Biochemist: The target is the GST N-terminal domain of glutathione S-transferase U23 from Arabidopsis thaliana: EEIILLDYWASMYGMRTRIALEEKKVKYEYREEDLSNKSPLLLQMNPIHKKIPVLIHEGKPICESIIQVQYIDELWPDTN

The starting antibody Fv is: VH: QVQLVQSGAEVKKPGASVKVSCKASGYTSTEGVINWVRQAPGQGLEWMGEIFFPDGDTYYDEKFQGRVTMTRDTSISTAYMELSRLRSDDTAVYYCARLWKPDDIIQDYWGQGTTVTVSS VL: DIQMTQSPSFLSASVGDRVTITCRASQSVYKILAWYQQKPEKAPKRLIYKASYLDSGVPSRFSGSGSGTEFTLTISSLQPEDFATYYCQQYFNPPITFGQGTKLEIK

This is the structural model for those sequences.
Amino acid sequence: EEIILLDYWASMYGMRTRIALEEKKVKYEYREEDLSNKSPLLLQMNPIHKKIPVLIHEGKPICESIIQVQYIDELWPDTN
Amino acid sequence: QVQLVQSGAEVKKPGASVKVSCKASGYTSTEGVINWVRQAPGQGLEWMGEIFFPDGDTYYDEKFQGRVTMTRDTSISTAYMELSRLRSDDTAVYYCARLWKPDDIIQDYWGQGTTVTVSS
Amino acid sequence: DIQMTQSPSFLSASVGDRVTITCRASQSVYKILAWYQQKPEKAPKRLIYKASYLDSGVPSRFSGSGSGTEFTLTISSLQPEDFATYYCQQYFNPPITFGQGTKLEIK
């Protein structure tokens, strides 16, 4: 059940993931990154690119925002 | 009180470069993302790319890749867009904009626009 | 790239009319769509984000709807200051793309 989104408020890429989660009414913990001083968690979960957004679901990172949207859509399909 | 003020109009010859500045003021002026959007005479809006103020990271539309460079100077709250190897079809008004908001502010902010004319 | 196609390209209407502008995306953008208003020699101004949410200070006569590939901007009772060009914009997948615009003129 644990869902964490590492994000930056002004990022269009993070925004697509936020909107996807909110439209599916998925509860998640939003964590705002200081991009000038990135958190150890961000660096751990996206070590190759060190960029937001990072969607962490039960400890496993998904690092590409378009992949995150597809993942959310697959995991929480609409009832209609 | 957020304001974006751009540098003045430019007239250039084909093959030259132009560098447009965009100075931000008010709260949050040294954070966020600056987008660059242009509009040719009588035409619609065309996104060119964006720059993240905190780390300087950039994303460009592929059609400008190799010709566009976006930079920023956080000490004077200013973003820059440089377009090289200019062609006559680069004639446009160039805008900087903050399109996305902090949680409590649901408003976009645009510069006044910079007219760039490319002619021989 | 996601193509955004607006209809109509030109619209002539009178003060007080109800007008509707549509926008079609070449692939789903979910609700990650905005509407902008632009007056001559001015920068654009966003009216609507997330397909249906009004920006601060935007009059309630403006409304947006839709999801996926089809979206609508409606002005319920046209006012003199509403004569402008309107653009839809998807921000789901880079590059950000705009519709070609709808010029709303006074009849």

Structural biologist: All structures and binding changes here are computed predictions, not measurements.

Biochemist: Numbering each chain sequentially, with target residues unprefixed, does H:E31D/H:F52W/H:D57E/H:W100T make this a better binder?

Structural biologist: Yes, it is predicted to, and it becomes the baseline. H:D31 hydrogen-bonds to Y8 and W9, which the glutamate only grazed. The larger H:W52 keeps Y8, S11 and L35 and also reaches Y13 and I52. H:E57 preserves the K51 salt bridge, while H:T100 gives up M15. No single edit can take the credit.

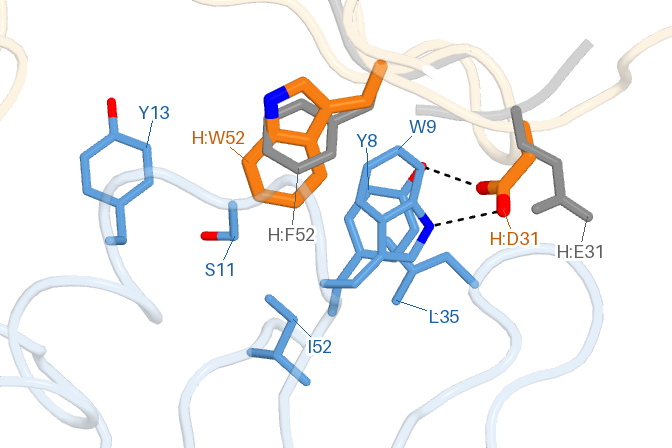
H:F52W and H:E31D near Y8, W9, L35 and I52, with old side chains gray, new ones orange and target residues blue. Each close-up shows one of several predicted models, with close polar atoms joined by dashes; a bond that most other predictions lack is treated as absent in the text.

Biochemist: True or false: H:T100K/L:N93Y would cost some binding.

Structural biologist: False; predicted binding is about the same, and the baseline stays. H:K100 only brushes W9, as threonine did. L:Y93 loses a hydrogen bond to R16 but lies against both R16 and I66, perhaps an even trade.

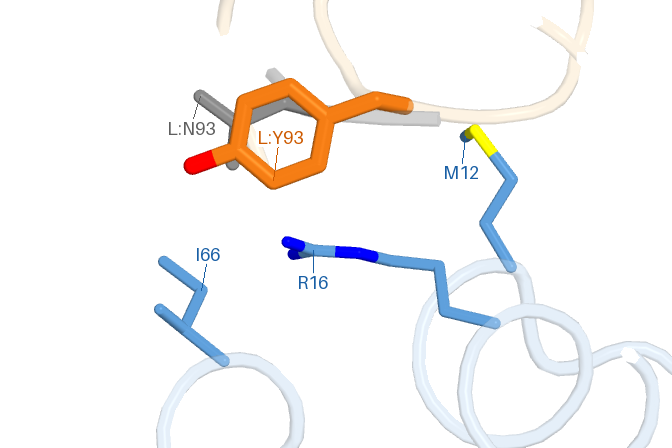
L:N93Y beside M12, R16 and I66.

Biochemist: With L:I32Q/L:N93D, is binding tightened or loosened?

Structural biologist: Tightened, by the look of the prediction, so both edits carry forward. L:Q32 touches M15 and I19, as isoleucine did. L:D93 turns the hydrogen bond with positively charged R16 into a salt bridge, a plausible gain, though this mutant doesn't separate the edits.

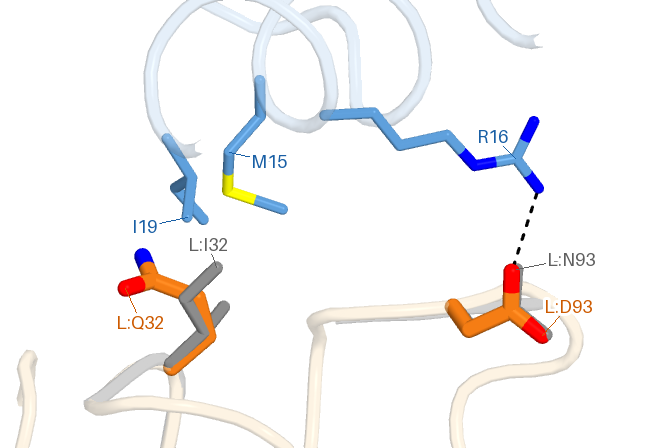
L:I32Q/L:N93D near M15, R16 and I19, with the old binder laid onto the new pose.

Biochemist: Does H:D31N/H:W52L weaken or strengthen the association?

Structural biologist: It weakens the modelled association greatly, and we keep the baseline. H:N31 retains the hydrogen bonds to Y8 and W9, but H:L52 holds only Y8, losing S11, L35 and I52. Leucine is probably too small to span that patch.

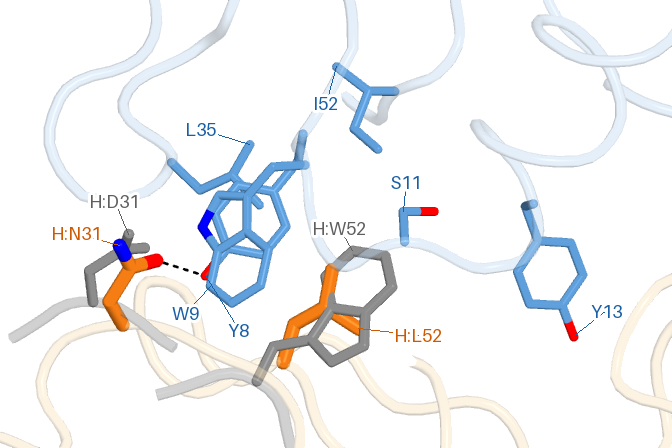
H:W52L and H:D31N with Y8, W9, S11, L35 and I52.

Biochemist: Would L:Q32M/L:D93F be a step backward?

Structural biologist: Yes, computed binding worsens. L:M32 adds M12 and R16 to its neighbours, but L:F93 exchanges the R16 salt bridge for contact with I66, and L:Y30 leaves I19 and E23 for V69 and D73. The new contacts apparently don't repay the losses.

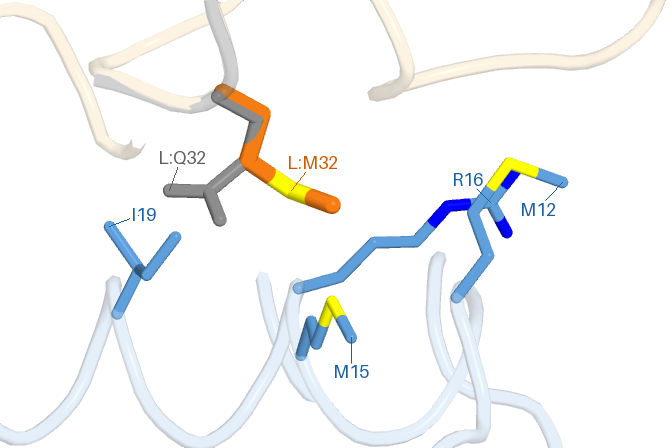
L:Q32M among M12, M15, R16 and I19, with the old binder overlaid on the new pose.

Biochemist: Does H:G32F/H:P54L improve the binder?

Structural biologist: No, it is predicted to be far worse. The backbone hydrogen bond from H:G32 to Y8 disappears, and H:L54 touches L35 and S36 where proline touched Y8 and L35. Glycine and proline both shape loops, so either edit could disturb the fit around Y8.

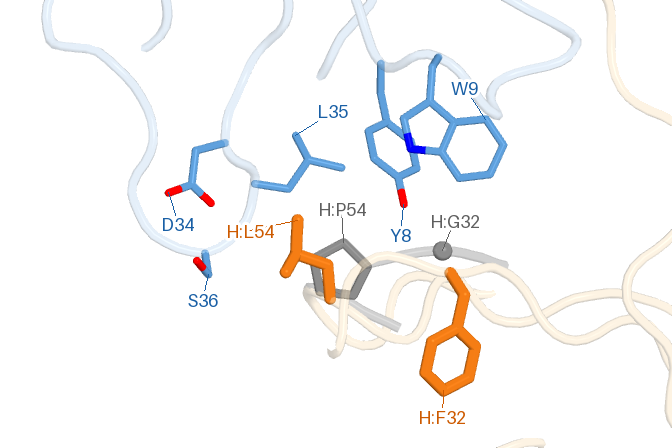
H:P54L and H:G32F near Y8, W9, L35 and S36.

Biochemist: True or false: H:F53I would cost the antibody some binding.

Structural biologist: False; it gains slightly in the prediction and becomes the baseline. Neither side chain makes lasting contact with the target, so the contacts don't explain the gain.

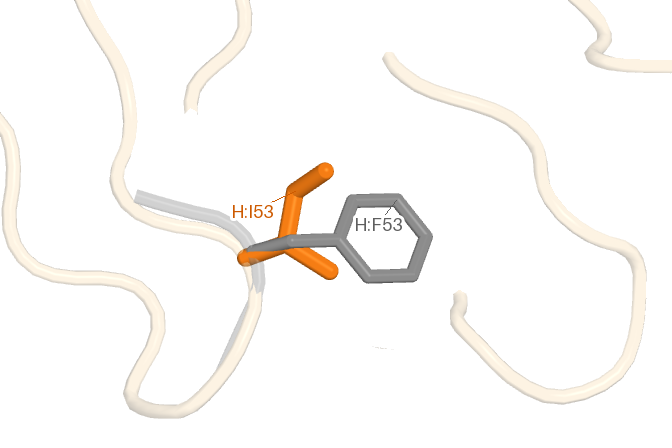
H:F53I, with no target residue near enough to draw.

Biochemist: Does H:W52Q/L:D93N tighten or loosen binding?

Structural biologist: It is expected to loosen it, so the baseline stands. H:Q52 merely skims Y8, S11, L35 and I52, which tryptophan covered, and L:N93 reduces the R16 salt bridge to a hydrogen bond. Both may contribute.

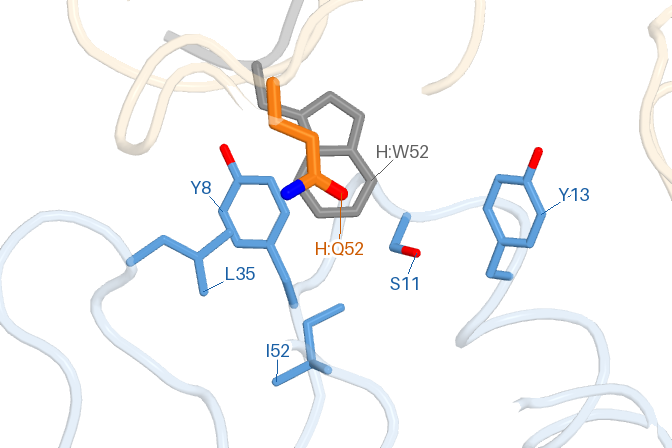
H:W52Q facing Y8, S11, Y13, L35 and I52.

Biochemist: Does the H:W52L/H:D55I/H:T100I/L:Q32F mutant weaken or strengthen the association?

Structural biologist: It weakens it sharply, as modelled. H:L52 hardly engages the tryptophan's patch, and H:I55 keeps L35 but forfeits a salt bridge to K38. H:I100 and L:F32 have the same partners as before, while L:Y30 loses I19 and E23. The blame can't be assigned to one edit.

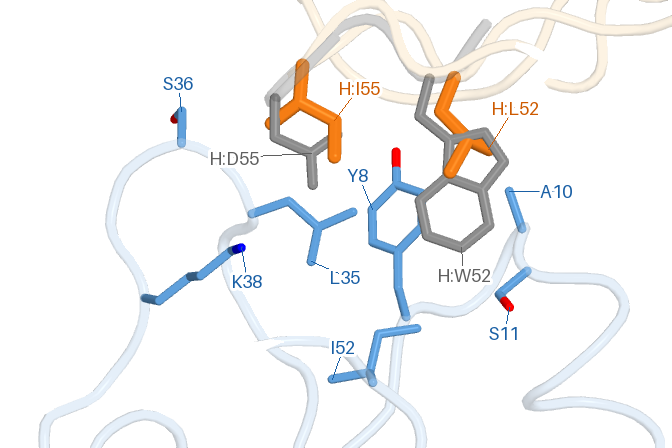
H:W52L and H:D55I near Y8, L35, K38 and I52.

Biochemist: Would L:D93I alone set the binder back?

Structural biologist: Yes, predicted binding worsens. Isoleucine rests against R16 but cannot pair with its charge. As a lone edit, this is the clearest sign that the salt bridge matters.

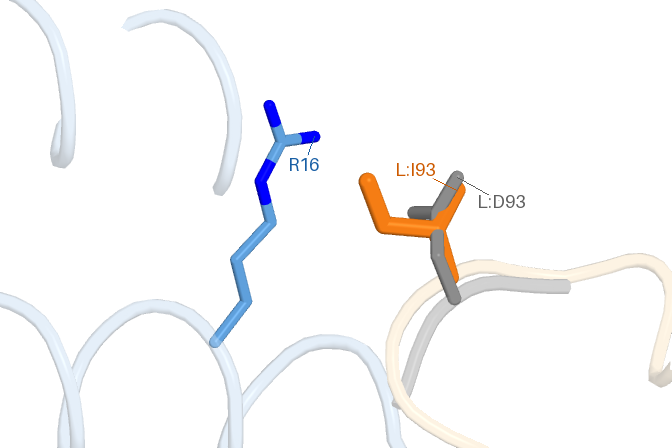
L:D93I next to R16.

Biochemist: Does H:W52Y/L:Y30R make a better binder?

Structural biologist: No, a worse one by prediction. H:Y52 hydrogen-bonds to S11 but no longer reaches I52, and L:R30 forms a salt bridge with E23 but leaves I19. The added polar bonds seem not to replace the hydrophobic packing.

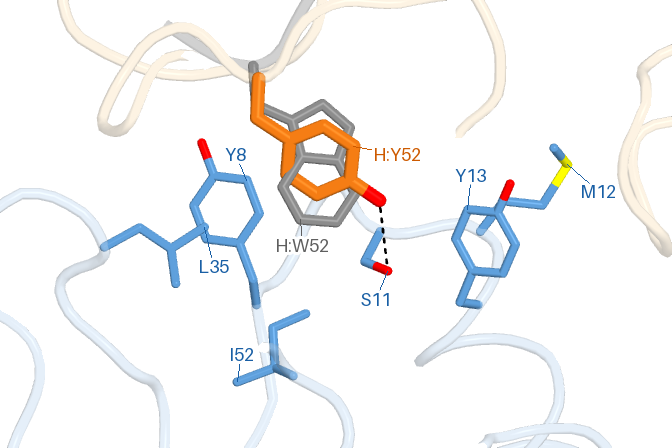
H:W52Y with Y8, S11, L35 and I52.

Biochemist: True or false: H:P54N/H:E57Y/H:Y59V/L:Q32V would sacrifice binding.

Structural biologist: True, and the computed loss is large. H:N54 loses proline's close fit against Y8, L35 and S36, and neutral H:Y57 drops the K51 salt bridge. H:V59 still meets Y13, while L:V32 keeps I19 but loses M15. Several losses probably add up.

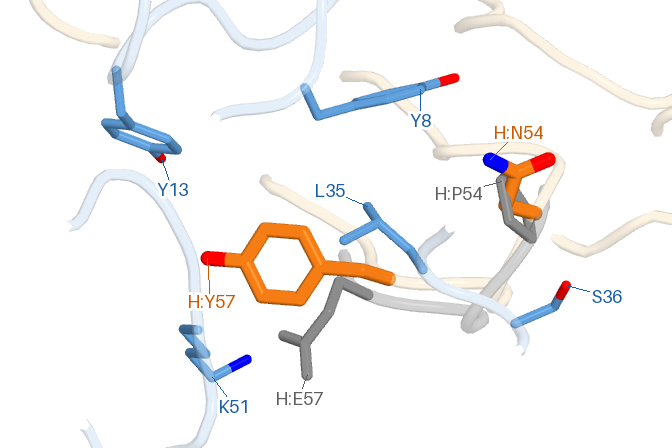
H:P54N and H:E57Y near Y8, Y13, L35, S36 and K51.

Biochemist: With L:P94D, is binding tighter or looser?

Structural biologist: Seemingly neither, in the prediction, so proline stays. Aspartate gives up M12 but remains against Y13 and hydrogen-bonds to it, which may compensate.

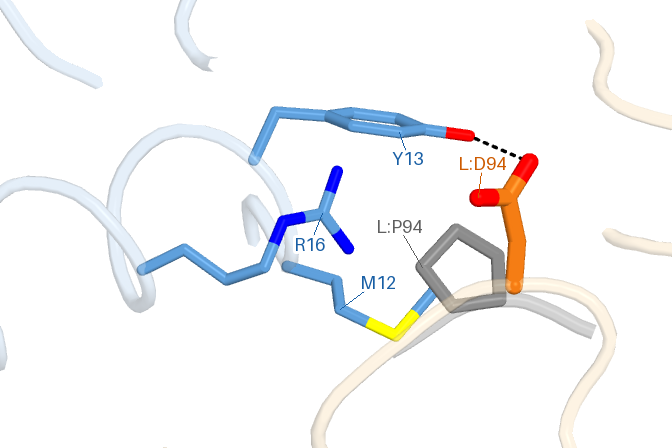
L:P94D beside M12, Y13 and R16.

Biochemist: Does H:E57D weaken or strengthen the association?

Structural biologist: It is predicted to do neither, and the baseline keeps glutamate. Both acids form the K51 salt bridge, so length appears to matter little.

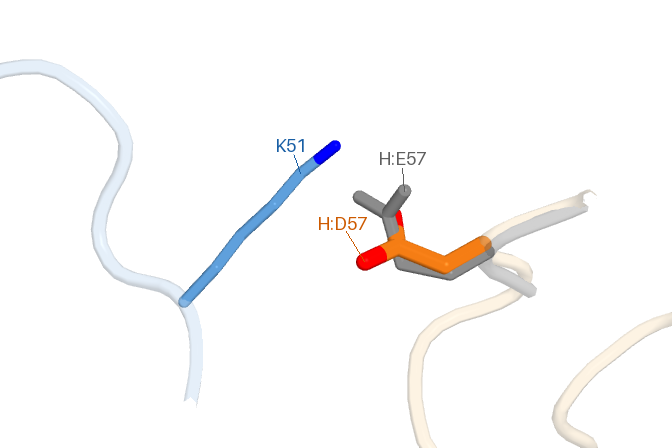
H:E57D opposite K51.

Biochemist: Would L:Q32M/L:D93N be a step backward?

Structural biologist: Yes, modelled binding is far worse. L:M32 leaves M15 to lie against R16, I19 and A20, and L:N93 offers R16 only a hydrogen bond. As in the earlier L:Q32M mutant, L:Y30 loses I19 and E23 and H:P54 loses L35, suggesting a shifted pose on top of the missing charge.

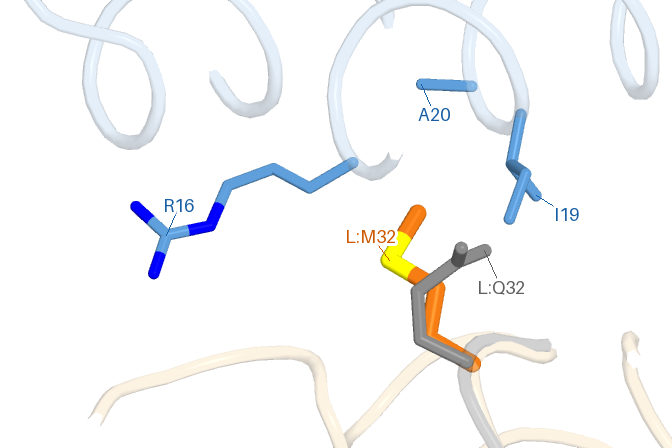
L:Q32M near R16, I19 and A20, with the old binder superimposed on the new pose.

Biochemist: Does H:K101L improve binding?

Structural biologist: No, it is expected to worsen it. Lysine lies against W9, whereas leucine finds no stable partner. A long, positively charged side chain may suit that aromatic ring better than a branched one.

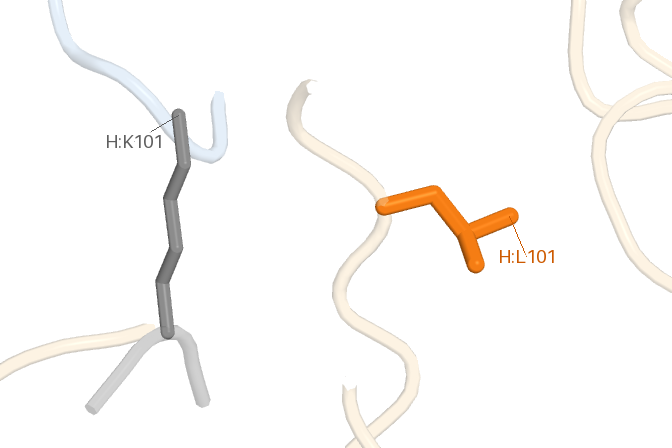
H:K101L, with the old binder laid onto the new pose and no target residue close enough to draw.

Biochemist: True or false: L:Y91W would cost some binding.

Structural biologist: False; predicted binding is retained, and the baseline is unchanged. Tryptophan settles against M15, which tyrosine only grazed, but H:V33 loses A10, possibly cancelling any benefit.

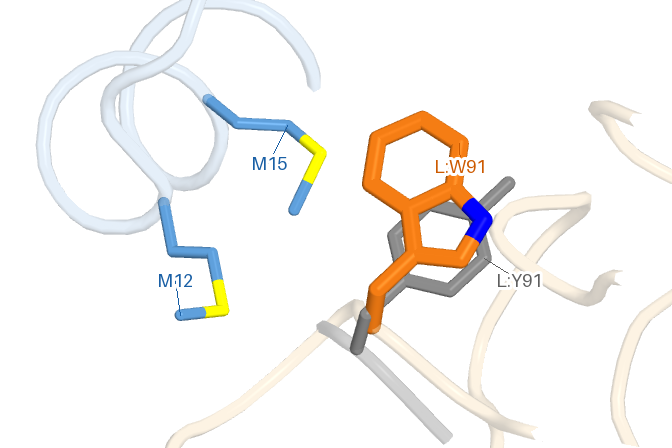
L:Y91W beside M12 and M15.

Biochemist: With H:W52M/H:P54S, is binding tightened or loosened?

Structural biologist: Loosened, going by the prediction. H:M52 touches Y8 and A10 but loses S11, L35 and I52, and H:S54 scarcely meets proline's partners Y8, L35 and S36. Thinner packing over this patch is the likely cause.

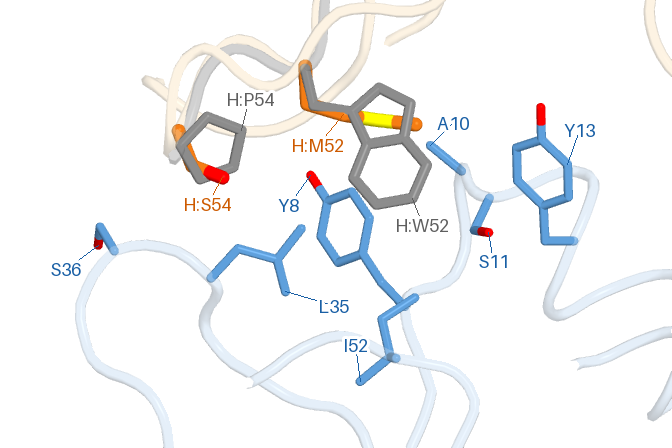
H:W52M/H:P54S near Y8, A10, L35, S36 and I52.

Biochemist: Which design comes out best overall?

Structural biologist: The baseline carrying H:E31D/H:F52W/H:F53I/H:D57E/H:W100T/L:I32Q/L:N93D. It is predicted to bind far better than the start, with a confidently modelled interface: VH: QVQLVQSGAEVKKPGASVKVSCKASGYTSTDGVINWVRQAPGQGLEWMGEIWIPDGETYYDEKFQGRVTMTRDTSISTAYMELSRLRSDDTAVYYCARLTKPDDIIQDYWGQGTTVTVSS VL: DIQMTQSPSFLSASVGDRVTITCRASQSVYKQLAWYQQKPEKAPKRLIYKASYLDSGVPSRFSGSGSGTEFTLTISSLQPEDFATYYCQQYFDPPITFGQGTKLEIK

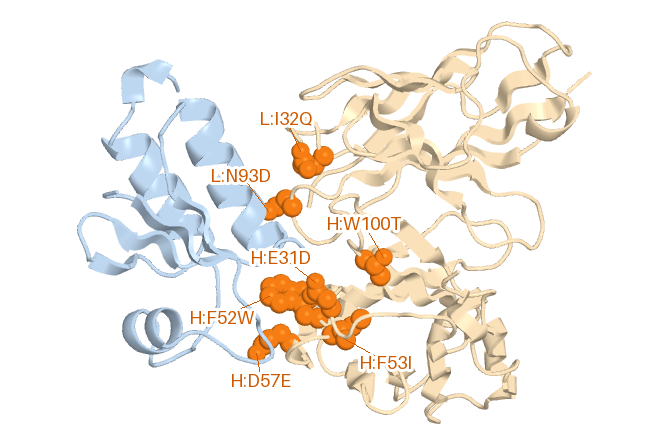
The final complex, with the target pale blue, the binder pale orange and side chains that differ from the start as orange spheres.

Biochemist: So what does this target want from a binder?

Structural biologist: The predictions favor a broad aromatic side chain, H:W52, across Y8, S11, L35 and I52, with H:P54 packed alongside. Around Y8 and W9, they favor hydrogen bonds from H:D31 and the H:G32 backbone, with H:K101 against W9. They also favor acids facing the target's basic residues: most clearly L:D93 at R16, along with H:D55 at K38 and either H:E57 or H:D57 at K51. In the preferred design, L:Y30 and L:Q32 cover the helical residues M15, I19 and E23, while L:Y91W and L:P94D are tolerated.

They argue against neutralizing L:D93 or replacing H:K101 with leucine. Every mutant replacing H:W52, H:P54, H:G32 or L:Q32 also fares worse, though always alongside other edits. Extra hydrophobic bulk is no dependable route to better predicted binding, especially where it displaces a salt bridge.